Side-chain replacements in an antibody Fv modelled against a transposase

Target, a transposase or one domain of it: MDILRHSYRKKGQIEFWFDEFPHSPAVLTPIRHYYFVRYVKWSRHDPPVTRKDLEKMEILANTMLGTLQDYRKRKAYKSPLS

Starting Fv, numbered sequentially along its heavy (H:) and light (L:) chains: VH: QVQLVQSGAEVKKPGASVKVSCKASGYTFTSYKMHWVRQAPGQGLEYMGWINPRNGRTNYAQKFQGRVTMTRDTSISTVYMEVRRLRSDDTAVYYCATLGRRLAVWGQGTLVTVSS VL: DIVMTQSPSSLSASVGDRVTITCRASQNIYFLLHWYQHEPGKAPKLLIYAADKLAGGVTSRFSGSGSGTDFTLTISTLQPEDFATYYCLQSAGLTYTFGGGTKVDIK

The two are predicted to dock like this:
Amino acid sequence: MDILRHSYRKKGQIEFWFDEFPHSPAVLTPIRHYYFVRYVKWSRHDPPVTRKDLEKMEILANTMLGTLQDYRKRKAYKSPLS
Amino acid sequence: QVQLVQSGAEVKKPGASVKVSCKASGYTFTSYKMHWVRQAPGQGLEYMGWINPRNGRTNYAQKFQGRVTMTRDTSISTVYMEVRRLRSDDTAVYYCATLGRRLAVWGQGTLVTVSS
Amino acid sequence: DIVMTQSPSSLSASVGDRVTITCRASQNIYFLLHWYQHEPGKAPKLLIYAADKLAGGVTSRFSGSGSGTDFTLTISTLQPEDFATYYCLQSAGLTYTFGGGTKVDIK
Repeated sequence: MDILRHSYRKKGQIEFWFDEFPHSPAVLTPIRHYYFVRYVKWSRHDPPVTRKDLEKMEILANTMLGTLQDYRKRKAYKSPLS
Repeated sequence: QVQLVQSGAEVKKPGASVKVSCKASGYTFTSYKMHWVRQAPGQGLEYMGWINPRNGRTNYAQKFQGRVTMTRDTSISTVYMEVRRLRSDDTAVYYCATLGRRLAVWGQGTLVTVSS
Repeated sequence: DIVMTQSPSSLSASVGDRVTITCRASQNIYFLLHWYQHEPGKAPKLLIYAADKLAGGVTSRFSGSGSGTDFTLTISTLQPEDFATYYCLQSAGLTYTFGGGTKVDIK
């Protein structure tokens, strides 16, 4: 999996397109110091998105955005409310 | 067809500077970082750093901090890499590479020879 | 910087052999590892990206595996054109790092 392109949205959200899901952009939302996938605009022209795929999307996005170290520590930062 | 074409071989004296060009074609130049990699004779591949052609932002491997400058000219889809205060151990083939973090496409290489 | 330790540094093999090459990262790089083939006088060629994805136009004799810190490149049946030097690259850091390389020579 690799990033094809990205587009900035309002309120700090970012859309990412991935080579394995070219018609199904993922919407990433900032939380404190890193990003997580809020949802995927899934298209029936793409394969199903698995939990493993969502994690790869998050890893790639945080790597590109320079927040991967904070993402690695995400459980230490994350509130128990999630 | 994506292509990276580099400037020709150069011979320099120690203490001089060298500026290598890398002209890109066949893709959206500003959409991908340009990376630089070198190989000295008998040595492995050595990562030097990247430039973001959209905004000119750079990041250099620690070994090259303070000696390397990368610039771009978006009007001609070209990246430049300059090494200052050349030493004999800077003798290497220098490559530009792009199309994502996987470095899918490479230039043909530029031999830089540093000799007294 | 993330240190990549590649092994072996060289090996001798015969056509038809199964060859395995390893890279170990000094910290978790997830799947952000790539493999290259390099022949003298040519630019490096991408073989495997994202740990296990075959690059376009690359023979399926090459495969990659691993995640986190330990990664393997496998050549299932060595061919004459596969005698080259192989490198891993991590792309998880702000700057990238190559492994030291593995030279595959004819026995």

All structures were generated by modelling, and the effects on binding were predicted from those structures rather than measured.

The H:Y32Q variant was predicted to bind about as well as the starting design, which remained the baseline. Neither tyrosine nor glutamine at this CDR-H1 position made a steady contact with the target, which suggested that the aromatic ring contributed little at this stage.

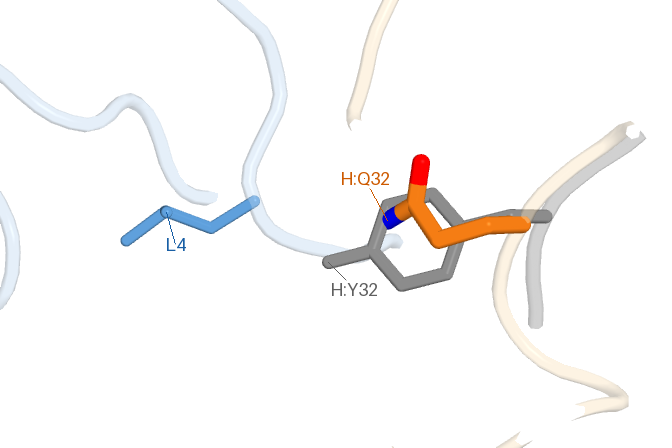
H:Y32Q near target L4, with the old side chain in gray, the new one in orange and the target in blue. Here and below, any dashes link polar atoms that lie close in one sampled model; the text counts only contacts that most of the models share.

Variant L:L32M was computed to be affinity-lowering and was not kept. In CDR-L1, L:L32 had packed against I59 and T63 on a target helix, whereas with methionine the complex could not be modelled reliably. Both side chains are hydrophobic, so the compact, branched shape of leucine may have mattered as well.

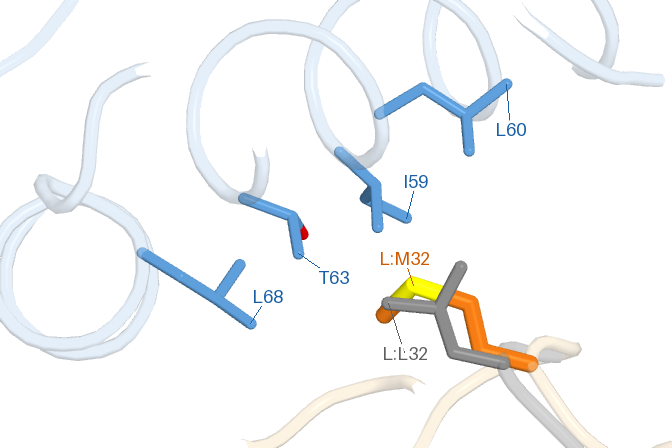
L:L32M with target I59, L60, T63 and L68.

Predicted binding after L:Y30E was worse than that of the baseline. The CDR-L1 tyrosine had rested against target I59, L68 and R72, and the glutamate variant gave no dependable binding geometry. A carboxylate might in principle pair with R72, but it was probably a poor substitute for a ring covering two hydrophobic side chains.

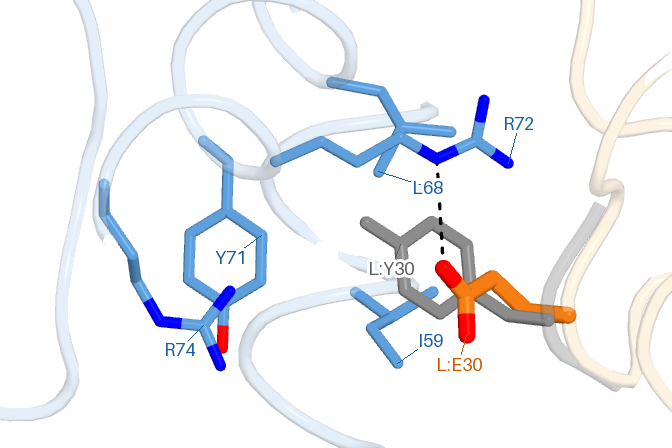
L:Y30E with target I59, L68, Y71, R72 and R74.

The L:Y96M variant was expected to bind more avidly than the baseline and took its place. Neither residue at this CDR-L3 position touched the target consistently, so the contacts did not explain the gain. This position usually lies near the junction of the two variable domains, and an indirect effect on loop packing was possible.

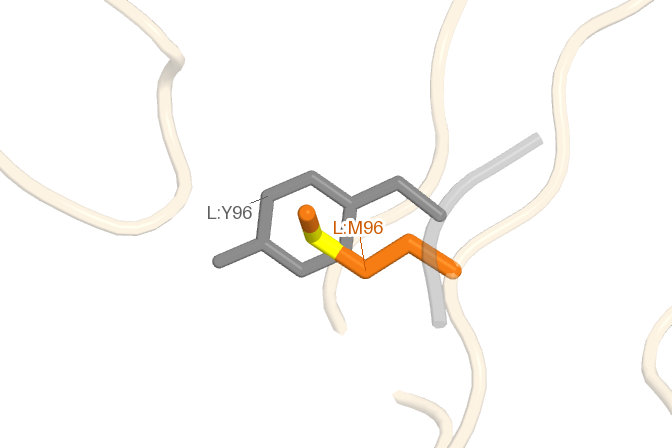
L:Y96M, with no target residue close enough to be drawn.

Variant L:Y30N, made on the L:Y96M baseline, was predicted to be strongly affinity-lowering. The tyrosine's contacts with target I59, L68 and R72 gave way to an uncertain placement of the Fv. Because a neutral amide also fared poorly, loss of the large aromatic surface seemed a better explanation at this position than charge alone.

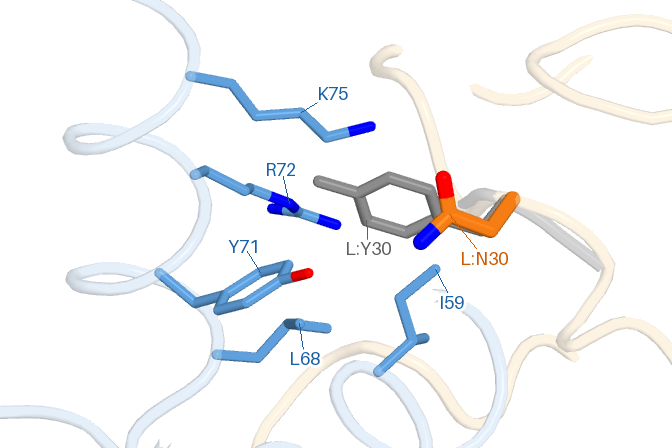
L:Y30N, laid onto the earlier design's pose, with target I59, L68, Y71, R72 and K75.

Computed binding after H:Y32R was far worse than that of the baseline. The tyrosine only grazed target L4 in the baseline model, and with arginine no convincing complex emerged. Since glutamine had been tolerated earlier, the added length or positive charge was a likelier cause than removal of the ring.

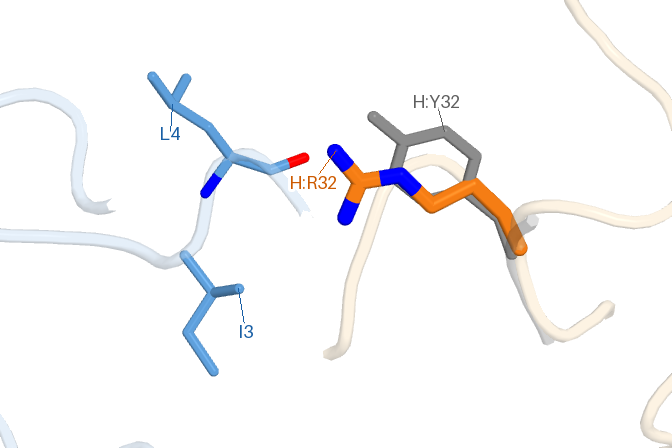
H:Y32R, laid onto the earlier design's pose, with target I3 and L4.

The L:N28D variant was predicted to bind more avidly than the baseline and was carried forward with L:Y96M. Both residues at this CDR-L1 position formed a backbone hydrogen bond with target R72. Elsewhere, H:R102 gained packing against target D2, and the framework residue L:Y49 came to lie against D2 and hydrogen-bond to D19. A negative charge near R72 may have been electrostatically favorable and helped the whole Fv to settle, although no salt bridge appeared at the replaced position.

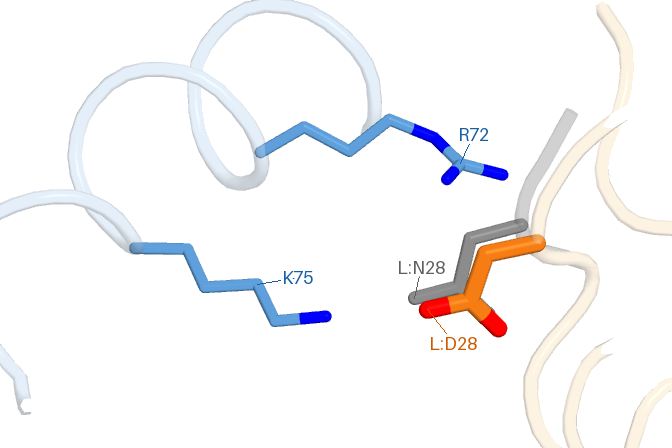
L:N28D with target R72 and K75.

Variant L:S91N was computed to be strongly affinity-lowering and was set aside. Serine and asparagine alike made only marginal contact with target T63 from CDR-L3, so the contacts did not account for the loss. The larger amide may have crowded neighboring residues of the Fv.

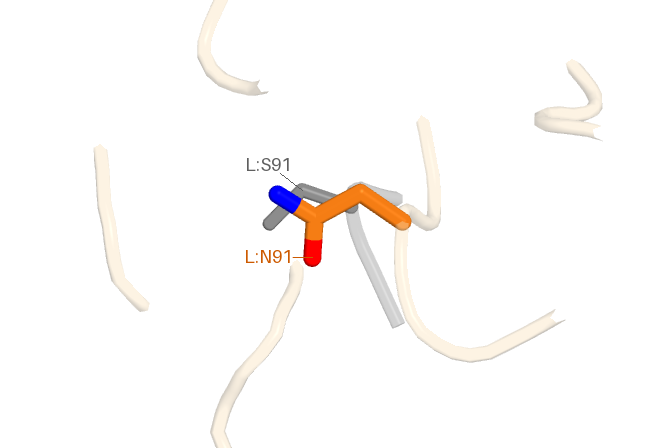
L:S91N, with no target residue close enough to be drawn.

Predicted binding after H:R101K was much worse than that of the baseline. This CDR-H3 residue packed against target T63 both before and after, leaving the cause unclear. Positive charge was retained, so the broad, flat guanidinium group of arginine may have supplied packing or loop support that lysine could not.

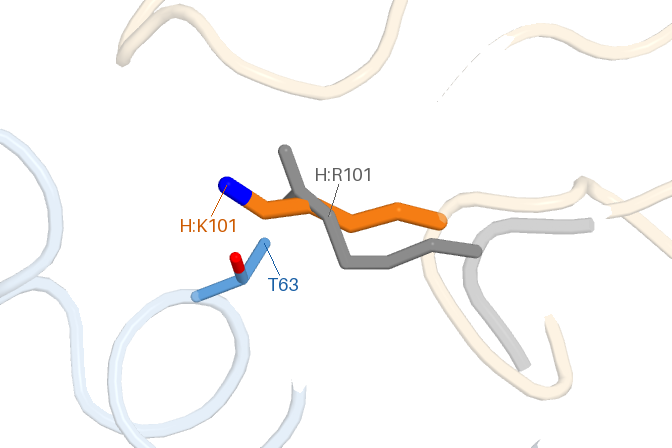
H:R101K with target T63.

The L:L32S variant was expected to bind far less avidly than the baseline. Leucine had covered target I59 and T63, while the serine variant could not be positioned on the target with confidence. A small hydroxyl side chain would leave this patch unfilled. Together with the methionine result, this suggested a need for both hydrophobic bulk and a suitable shape.

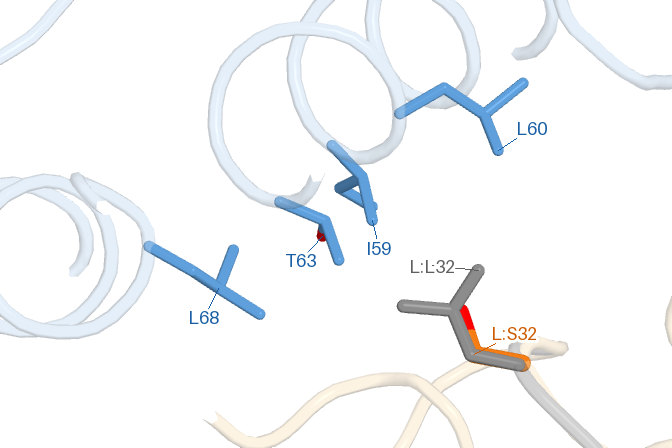
L:L32S, laid onto the earlier design's pose, with target I59, L60, T63 and L68.

Variant L:Y30F was predicted to be affinity-lowering and was not retained. Phenylalanine preserved the packing against target I59, L68 and R72, and L:Q27 gained a hydrogen bond to R72. The ring thus seemed sufficient to maintain the binding geometry, unlike glutamate or asparagine. The tyrosine hydroxyl apparently added something further, although the contacts did not reveal what.

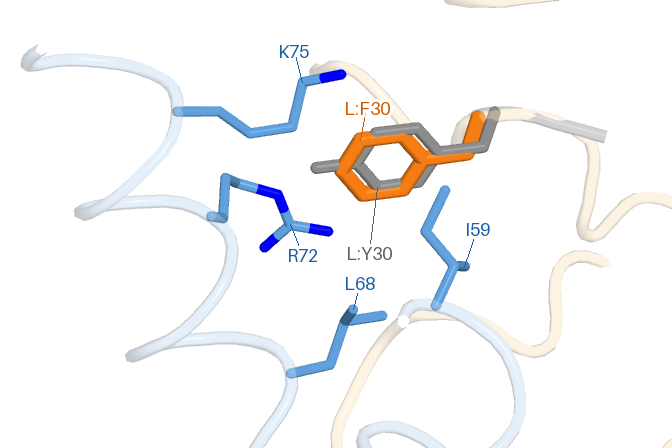
L:Y30F with target I59, L68, R72 and K75.

Computed binding after H:K33D was far worse than that of the baseline. In the baseline model, this CDR-H1 lysine donated a hydrogen bond to the backbone of target M64; with aspartate, the arrangement of the complex became uncertain. Aspartate is shorter, oppositely charged and normally unable to donate such a bond, and any of these differences could have contributed.

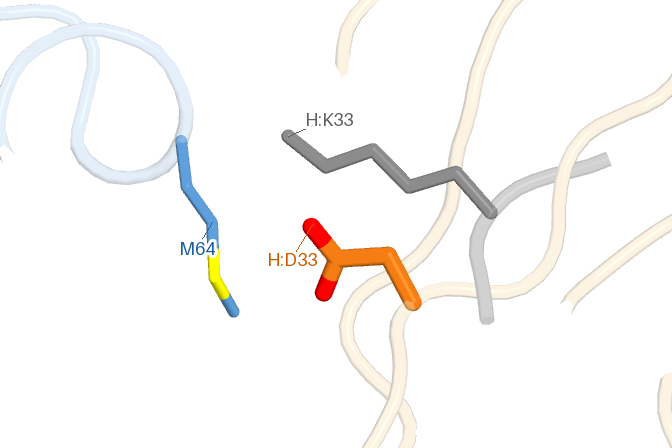
H:K33D with target M64.

The H:R102K variant was predicted to bind more avidly than the baseline and was adopted alongside L:Y96M and L:N28D. Like arginine, lysine at this CDR-H3 position packed against target D2 and formed a salt bridge with it. The unchanged contacts left the gain unexplained, though the slimmer side chain may have fitted more easily. The same exchange had fared poorly at neighboring H:R101, showing that a conservative replacement depends on its setting.

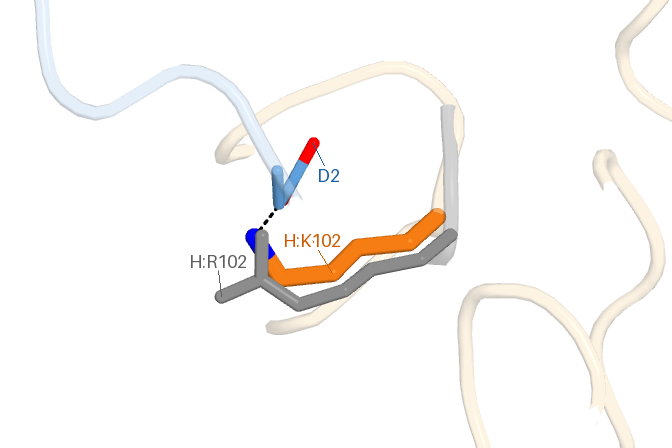
H:R102K with target D2.

Variant L:F31T was computed to be strongly affinity-lowering and was discarded. The CDR-L1 phenylalanine had lain across K56, I59 and L60 of the target helix, and threonine yielded no well-defined complex. The small, partly polar side chain probably could not span the two hydrophobic residues and the aliphatic stem of K56.

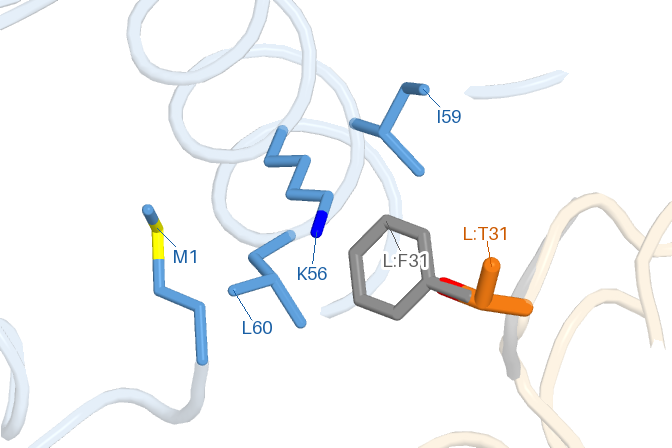
L:F31T, laid onto the earlier design's pose, with target M1, K56, I59 and L60.

Predicted binding after the reversion L:D28N was worse than that of the baseline, so aspartate stayed. The backbone hydrogen bond with target R72 persisted, but H:Y32 lost a hydrogen bond to the backbone of target L4, and H:K102 no longer packed against D2. Aspartate was therefore preferred in both backgrounds, each time with additional contacts far from the replaced residue.

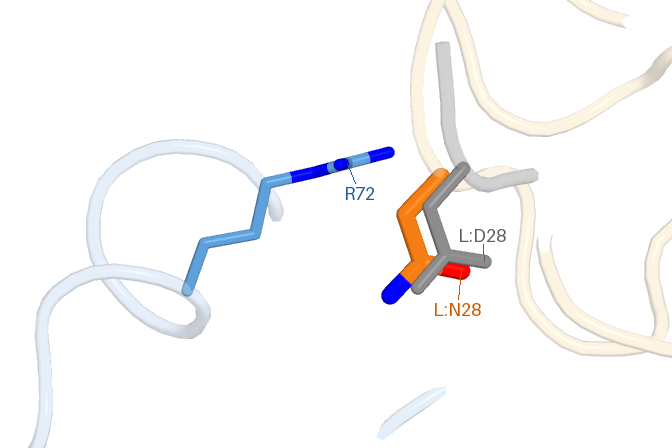
L:D28N with target R72.

The best design overall combined L:Y96M, L:N28D and H:R102K. It was predicted to bind far better than the starting Fv, and its interface was modelled with moderate confidence.

Final Fv: VH: QVQLVQSGAEVKKPGASVKVSCKASGYTFTSYKMHWVRQAPGQGLEYMGWINPRNGRTNYAQKFQGRVTMTRDTSISTVYMEVRRLRSDDTAVYYCATLGRKLAVWGQGTLVTVSS VL: DIVMTQSPSSLSASVGDRVTITCRASQDIYFLLHWYQHEPGKAPKLLIYAADKLAGGVTSRFSGSGSGTDFTLTISTLQPEDFATYYCLQSAGLTMTFGGGTKVDIK

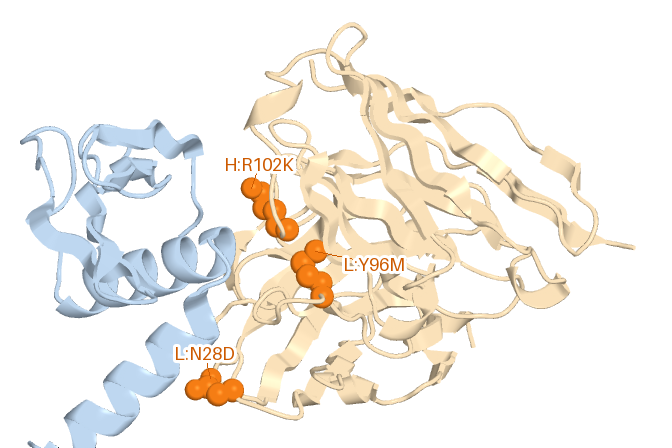
The final complex, with the target in pale blue, the Fv in pale orange and side chains that differ from the start as orange spheres.

The predictions favored a binder that covered the target's helical surface at K56, I59, L60, T63 and L68 with well-fitting aromatic and hydrophobic side chains: tyrosine at L:30, phenylalanine at L:31 and leucine at L:32, with arginine at H:101 also against T63. Around this core they favored complementary charges, namely aspartate at L:28 near R72 and lysine at H:102 paired with D2. The final model also held a salt bridge from L:K53 to target E20 and hydrogen bonds from L:Y49 to D19 and from H:Y32 to the target L4 backbone, although L:K53 and L:Y49 were never varied. Away from the direct contacts, methionine was preferred to tyrosine at L:96.

The predictions disfavored smaller polar or acidic side chains in the CDR-L1 core, and even the close substitutes L:Y30F and L:L32M. They also argued against arginine at H:32, aspartate in place of lysine at H:33, lysine at H:101 and asparagine in place of serine at L:91. The computed gains came from leaving the hydrophobic core intact and adjusting the positions around it.